# Designing a minibinder against Cas2

The target is the bacterial CRISPR-associated endoribonuclease Cas2.

Target sequence: MKATHYLVSYDIADDKRLRKVARIMEDFGERVLYSVFECHLTPVQLEALRRSVEPILDPLEDSVRYYPICERCEKHIEHLGRDKKFLRRKEFEIL

Starting binder sequence: LKERLEKMIKEQIAELPEETREEAKKEIEKRVERLKEKGEFTAEGLATMYLIMAGESMSAGDPINGPLYYKFGQKVMPVIAEEEAEEAASR

Modelled complex:
């Protein structure tokens, strides 16, 4: 079972649902932006993530997208989630 | 700040391969216009747009434009911190 790199984005209209989804995403990956996570998921882990998140969504207002990143592409971008201090971290640095 | 984001967009479009540049430029401009219409043309909105485009391209197997869009989002992210610092200072 090989883990695949995923970019996961979501658009959730309700603050309660958004916080609930975001909290679940923290168990599976790392936040990159407000509504974007990076994850490394096996097929079993992807299914677990989908089963946890999708029942929370309002199918009329909300969406979640899972973007599998090919291995060739991953080699060019792997450092983004780790090498960059995302906005959350930079706000704690001394100016 | 809006001027800085516009300048970044122009420079980033120029980095795209000539073969796909015009098509990609149209898509970028369309999405930027949508961000402006929603009042979301901010550094975070632009970085999110680029990462979504990266995900779409790379999941479709584009090993050239996908990583470039990812890099574009990466370049915008430091500007997010500047936006938040300005907002915090005014509160």
């Amino acid at each position: 079972m090989k883990a695949t790199h995923y970019l996961v984005s979501y658009d959730i209209a309700d603050d309660k649902r958004l916080r609930k989804v975001a909290r679940i995403m923290e168990d599976f990956g790392e936040r990159v932006l407000y509504s974007v996570f990076e994850c490394h998921l096996t097929p079993v882990q992807l299914e677990a993530l989908r089963r946890s998140v999708e029942p929370i969504l309002d199918p009329l207002e909300d969406s979640v997208r899972y973007y599998p990143i090919c291995e060739r592409c991953e080699k060019h971008i792997e450092h983004l989630g780790r090498d960059k201090k995302f906005l959350r971290r930079k706000e704690f640095e001394i100016l | 700040l809006k001027e800085r984001l516009e300048k970044m967009i122009k420079e980033q479009i120029a980095e795209l391969p000539e073969e796909t540049r015009e098509e990609a430029k149209k898509e970028i401009e369309k999405r930027v216009e949508r961000l402006k219409e929603k009042g979301e043309f901010t550094a975070e909105g632009l970085a999110t747009m680029y990462l979504i485009m990266a995900g779409e391209s790379m999941s479709a197997g584009d090993p050239i434009n996908g990583p470039l869009y990812y890099k574009f989002g990466q370049k915008v992210m430091p500007v997010i911190a500047e936006e938040e610092a300005e907002e915090a200072a005014s509160r």

Every structure and binding effect described here comes from computation rather than measurement.

## E44Q+Y70E

What happens when the starting binder, our first baseline, takes E44Q+Y70E? Its Glu44, in helix 3, hydrogen-bonds to the backbone of target Tyr34. Its Tyr70, in helix 4, lies against target Leu7, Glu38 and Ile77 and hydrogen-bonds to Glu38.

The pair is predicted to be very harmful and is dropped. The variant has no reliable bound arrangement. Trading an aromatic ring for a negative charge near target Glu38 is a plausible cause, though the mutations are not separated.

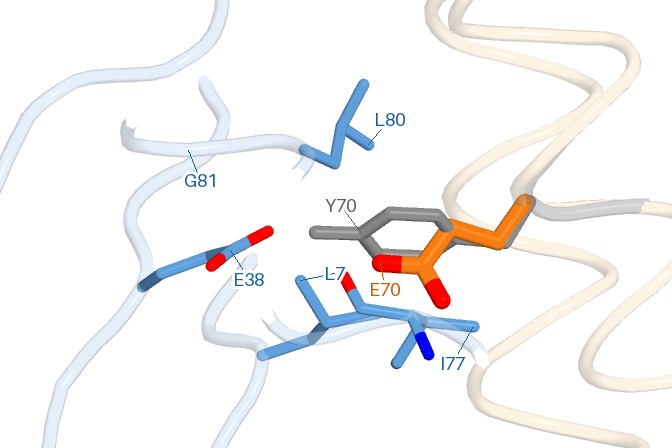
Y70E is overlaid on the baseline pose, with the old side chain gray, the new one orange and target residues, including Leu7, Glu38 and Ile77, blue. Dashes in these pictures mark polar contacts in a single prediction; only those that persist from model to model count as bonds in the text.

## A81S+E84R

How does the binder respond to A81S+E84R? Its Ala81 and Glu84 lie late in helix 4, and neither keeps a lasting contact with the target.

These mutations are predicted to be harmless but bring no gain, so the baseline stands. Ser81 and Arg84 also stay unengaged, which probably explains why even a charge reversal matters so little.

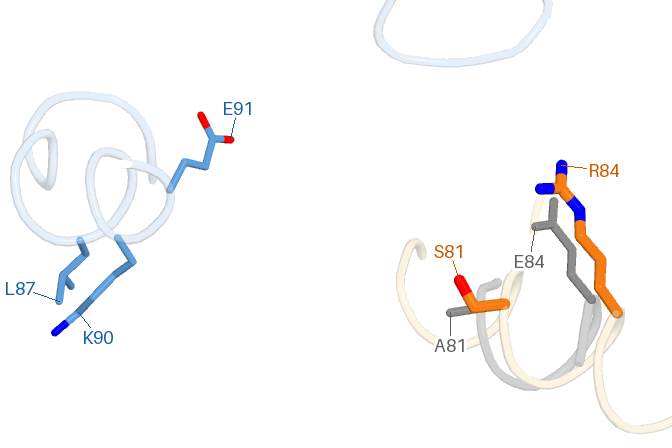
A81S+E84R is shown with target Leu87, Lys90 and Glu91.

## L51M+P63V

What does L51M+P63V do? Binder Leu51, in helix 3, rests on target Leu33, while Pro63, in the loop before helix 4, touches target Arg72.

The combination is predicted to be helpful and becomes the baseline. Met51 reaches target Leu7 as well as Leu33. Val63 meets target Cys73 and makes a backbone hydrogen bond to His76, and binder Leu68 picks up target Leu80. Flexible methionine may fit the hydrophobic patch better, while replacing proline frees a backbone NH and may let the loop settle differently. Neither mutation can be credited alone.

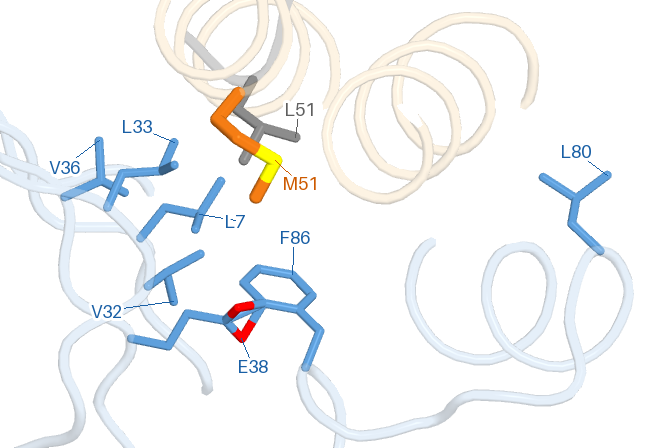
L51M is shown among target residues including Leu7, Val32, Leu33 and Val36.

## M51K+Y70F

How does M51K+Y70F fare? Binder Met51 covers target Leu7 and Leu33, and Tyr70 contacts target Ile77 and Glu38, hydrogen-bonding to the latter.

The prediction is that this variant is severely harmful, and it is discarded. No dependable complex emerges. Lysine brings a charge to a hydrophobic patch, and phenylalanine lacks the hydroxyl for bonding to Glu38. Either could be responsible.

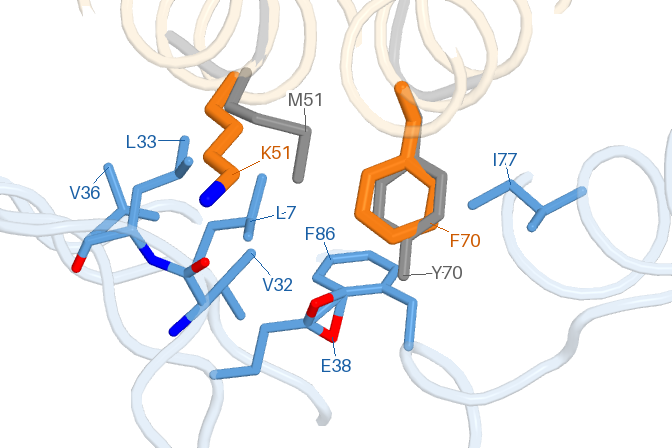
M51K+Y70F is superimposed on the baseline pose beside target Leu7, Leu33, Glu38 and Ile77.

## L68F+Y70L

What follows from L68F+Y70L, both in helix 4? Binder Leu68 leans on target Leu80, while Tyr70 touches target Ile77 and hydrogen-bonds to Glu38.

Together they are predicted to be strongly harmful, leaving the baseline unchanged. Phe68 finds no stable partner, and Leu70 keeps only Ile77. Binder Val63 loses its bond to target His76, although Gln74 gains contact with target Asp83. Hydrophobic character alone seems insufficient here, but the damage cannot be assigned to one position.

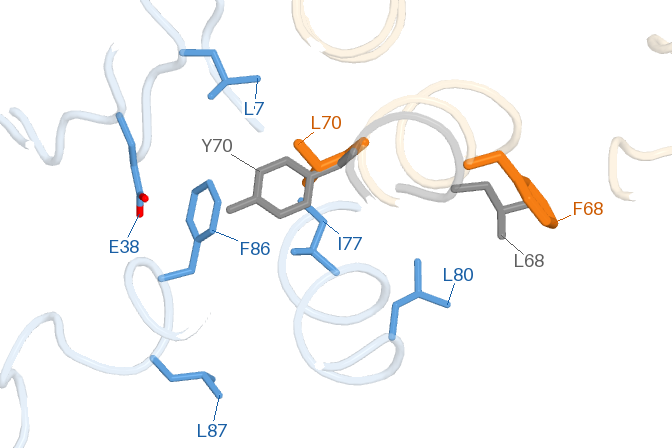
L68F+Y70L appears with target residues including Glu38, Ile77 and Leu80.

## P67I+K71E

What is the effect of P67I+K71E? Binder Pro67, near the start of helix 4, nestles against Cys73, His76 and Ile77 of a target helix. One turn along, binder Lys71 touches target Leu80.

This variant is predicted to be highly harmful and is set aside. Its placement on the target is uncertain. Branched isoleucine may not fit where the compact proline ring sits, or glutamate may be a poor substitute for lysine's long hydrocarbon stem.

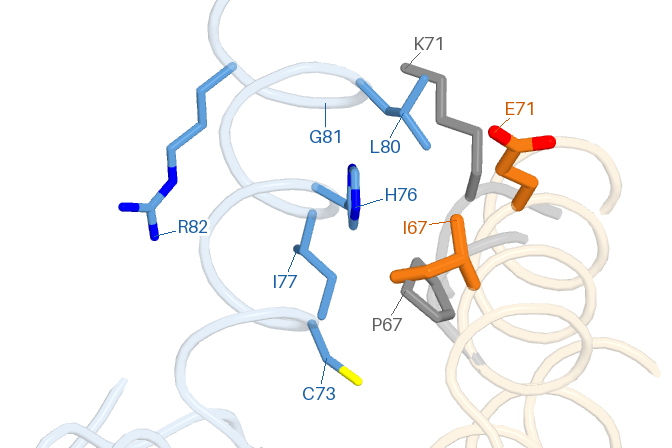
P67I+K71E is shown with target residues including Cys73, His76, Ile77 and Leu80.

## L1S

What comes of L1S? Leu1 is the binder's N-terminal residue and has no persistent contact with the target.

The mutation is predicted to be very helpful, and it joins L51M+P63V in the baseline. Ser1 does not engage the target either, though binder Glu44 now rests against target Tyr34 besides bonding to its backbone. The contacts do not explain so large a gain.

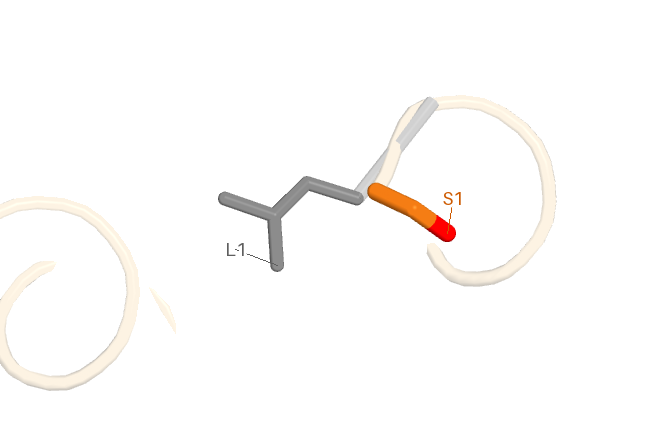
L1S is shown with no target residue near enough to draw.

## G55I

How does G55I affect the interface? Binder Gly55, in helix 3, only grazes Leu7 and Tyr67 on the target's strands.

Isoleucine here is predicted to be very harmful, so glycine stays. Ile55 does contact both residues, but its binder neighbors lose their partners: Met51 leaves target Leu7, Ile52 leaves Ser9, and Glu56 leaves Tyr67. The bulky side chain probably acts as a wedge, lifting the helix off the strands.

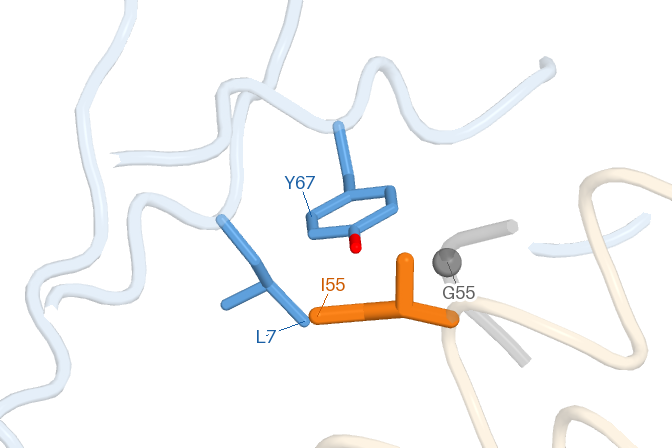
G55I is shown with target Leu7 and Tyr67.

## D62V+P67Y

What happens with D62V+P67Y? The binder's loop residue Asp62 just brushes target Cys73, while Pro67 sits against target Cys73, His76 and Ile77.

A strongly harmful effect is predicted, and neither mutation is kept. The variant settles into no convincing binding mode. Both variants that enlarge Pro67 do badly, suggesting limited room against the target helix. Each carries another mutation, however, and losing Asp62 could disturb the loop.

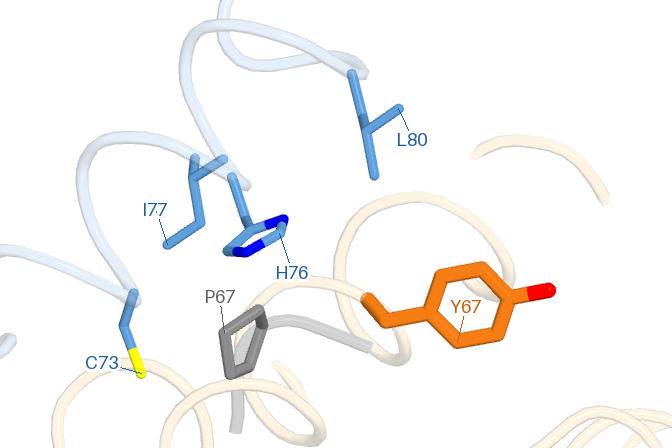
P67Y is shown with target Cys73, His76, Ile77 and Leu80.

## Y70N

What does Y70N do by itself? In the current baseline, binder Tyr70 lies against target Leu7, Glu38 and Ile77 and hydrogen-bonds to Glu38 and Arg82.

This single mutation is predicted to be severely harmful, and tyrosine is retained. No trustworthy bound structure results. Asparagine can form hydrogen bonds but is probably too short to cover the same surface and reach the same partners. Together with the earlier glutamate, phenylalanine and leucine variants, this suggests that the site favors a large ring with a polar tip, although only asparagine is tested alone.

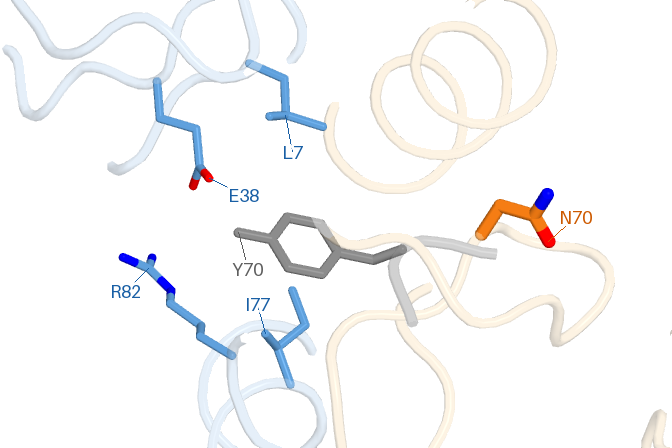
Y70N is laid over the baseline pose with target Leu7, Glu38, Ile77 and Arg82.

## I64F+E84K

How do the helix 4 mutations I64F+E84K play out? Binder Ile64 makes only glancing contact with target His76, and Glu84 has no regular partner.

They are predicted to be harmless, with too little change to replace the baseline. Neither new side chain holds on to the target, which likely accounts for the tolerance. Binder Val63 loses its bond to target His76, so that bond appears dispensable.

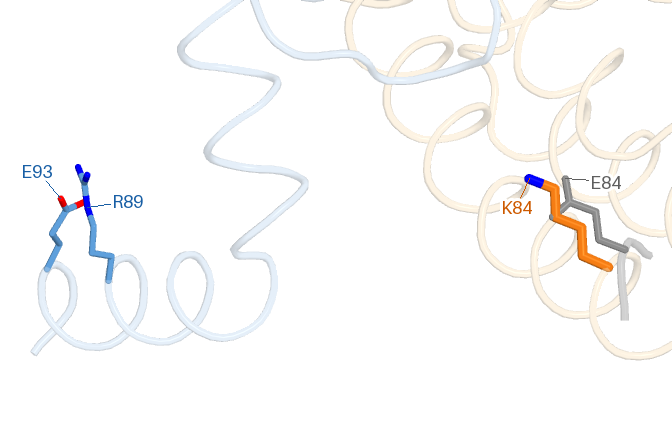
E84K is shown with target Arg89 and Glu93.

## M77F

What difference does M77F make? Binder Met77, in helix 4, lies over target Val32 and Leu33.

The swap is predicted to be neutral and is not carried forward. Phe77 covers the same residues. This patch seems to accept either a flexible or an aromatic hydrophobic side chain.

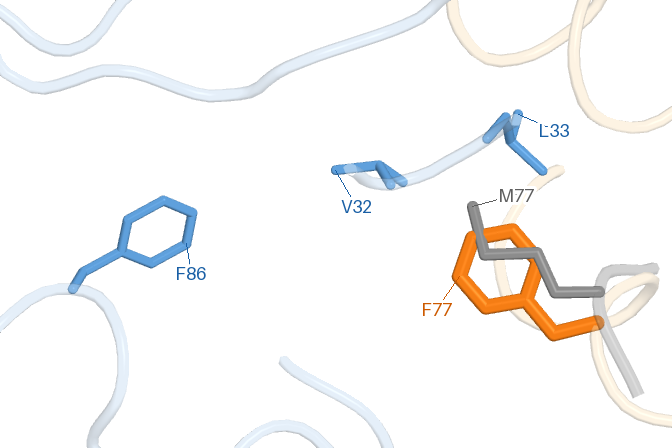
M77F is shown with target Val32, Leu33 and Phe86.

## E44L

What results from E44L? Binder Glu44 touches Tyr34 in a target loop and hydrogen-bonds to its backbone.

Leucine is predicted to be harmless, though no better, so the baseline keeps glutamate. Leu44 gives up the hydrogen bond and contacts target Leu33 and Tyr34, while binder Tyr70 loses touch with target Leu7. The added hydrophobic contact may offset these losses.

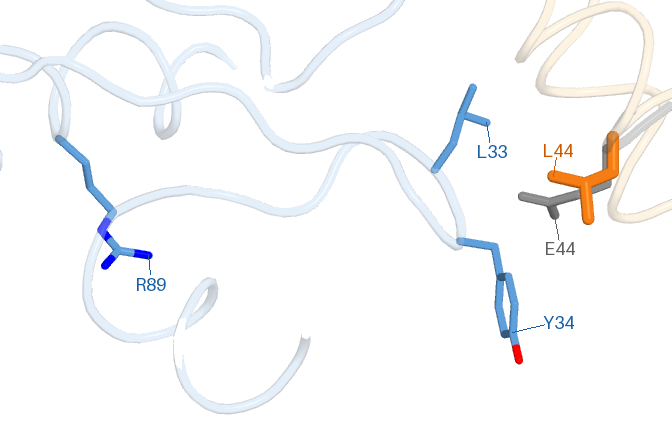
E44L is shown with target Leu33, Tyr34 and Arg89.

## A47V+V63I

How does the binder take A47V+V63I? Its Ala47, in helix 3, faces target Leu33. Its Val63 touches target Arg72 and Cys73 and makes a backbone hydrogen bond to His76.

Although both mutations are conservative, the pair is predicted to be very harmful and is dropped. Val47 and Ile63 keep the old contacts, but binder Glu44 loses target Tyr34 entirely and Met51 loses target Leu33. These losses flank position 47, hinting that valine pushes helix 3 away, though V63I may contribute.

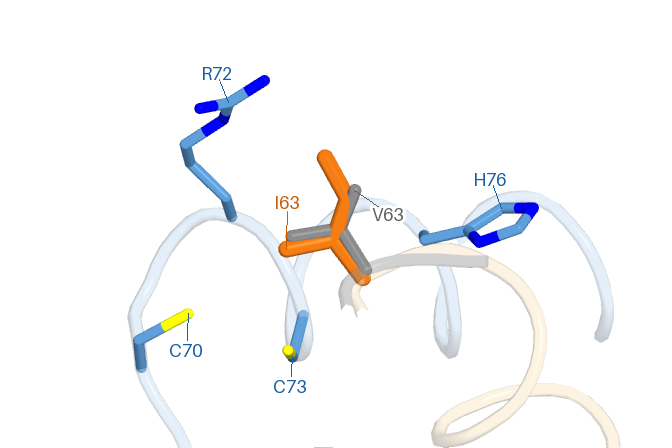
V63I is shown with target Cys70, Arg72, Cys73 and His76.

## G55A

What about G55A? Binder Gly55 sits at the very edge of contact with target Leu7 and Tyr67.

Alanine is predicted to be harmless, and without a gain the baseline remains. Ala55 touches both residues, while binder Val63 loses its bond to target His76 and Pro67 slips off target Cys73 and Ile77. The contacts that isoleucine disrupts in helix 3 survive, suggesting room for a methyl group but not a large branched side chain.

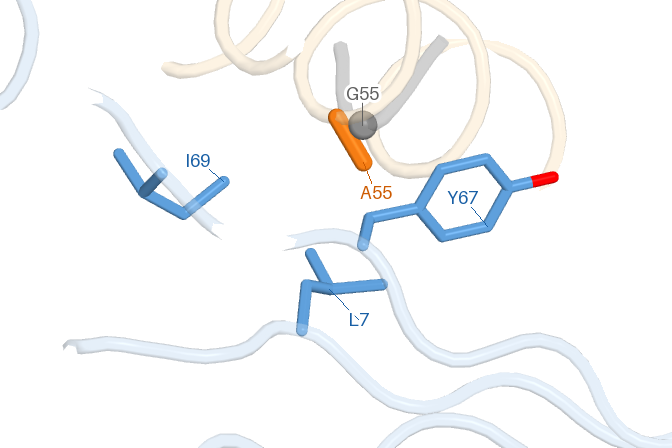
G55A is shown with target Leu7, Tyr67 and Ile69.

## E44M+Q74L

What does E44M+Q74L bring? Binder Glu44 rests on target Tyr34 and bonds to its backbone, while Gln74, in helix 4, skims target Arg82 and Asp83.

Little net effect is predicted, and the variant is not adopted. Met44 contacts target Leu33 and Tyr34 without the hydrogen bond, and Leu74 meets target Leu80 and Lys84. Binder Tyr70 gains contact with Leu80 and a hydrogen bond to Lys84, but binder Lys71 leaves Leu80 and Val63 loses its bond to target His76. The gains and losses appear to cancel.

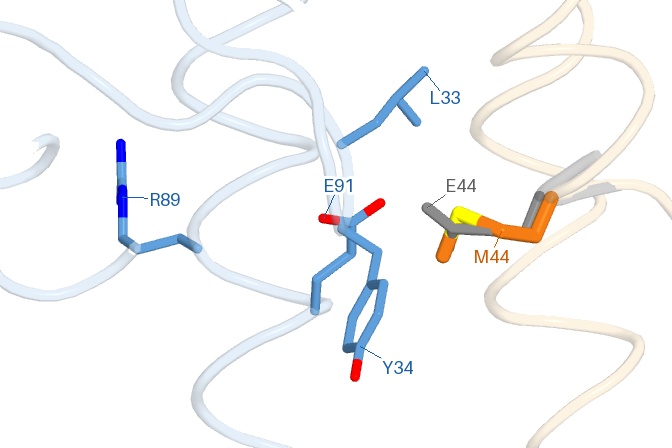
E44M is shown with target Leu33, Tyr34, Arg89 and Glu91.

## The resulting design

The best design carries L1S+L51M+P63V. It is predicted to bind much better than the starting binder, with a confidently modelled interface.

Final binder sequence: SKERLEKMIKEQIAELPEETREEAKKEIEKRVERLKEKGEFTAEGLATMYMIMAGESMSAGDVINGPLYYKFGQKVMPVIAEEEAEEAASR

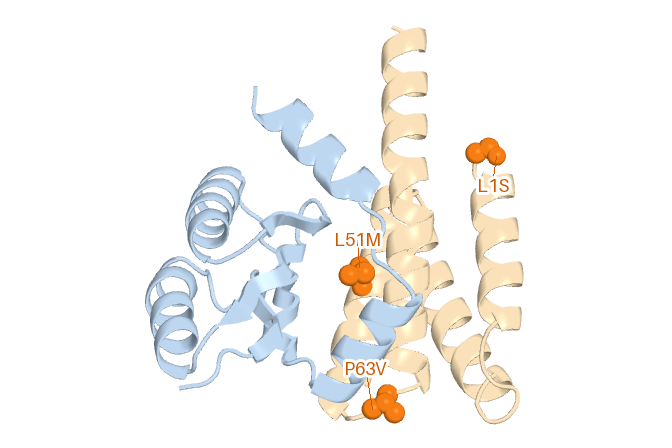
The final complex shows the target in pale blue, the binder in pale orange and the side chains that differ from the start as orange spheres.

## What Cas2 wants from a binder

The predictions favor an interface built on binder helices 3 and 4 and the loop between them. The clearest preference is for Tyr70, whose ring covers target Leu7 and Ile77 and which hydrogen-bonds to Glu38 and Arg82. Every variant replacing it is predicted to be very harmful.

Against the target's strands, the predictions favor hydrophobic side chains of the right size: Ala47 on Leu33, Met51 on Leu7 and Leu33, methionine or phenylalanine at 77 on Val32 and Leu33, and glycine or alanine at 55. Binder Ile52 and Glu56 contact target Ser9 and Tyr67, and Met58 contacts Ile69, Cys73 and Ile77, but none is tested by mutation.

Along the target helix from Arg72 to Leu80, the favored binder residues are Val63, compact Pro67, Leu68 and Lys71, although the evidence comes from paired mutations. Binder position 44 accepts glutamate, leucine or methionine, and positions 64, 74, 81 and 84 tolerate the changes tried. Ser1 is favored for reasons the contacts leave unclear.

Above all, the predictions argue against removing Tyr70 or putting a bulky residue at 55. More tentatively, they discourage a charge at 51 and larger side chains at 47 and 67.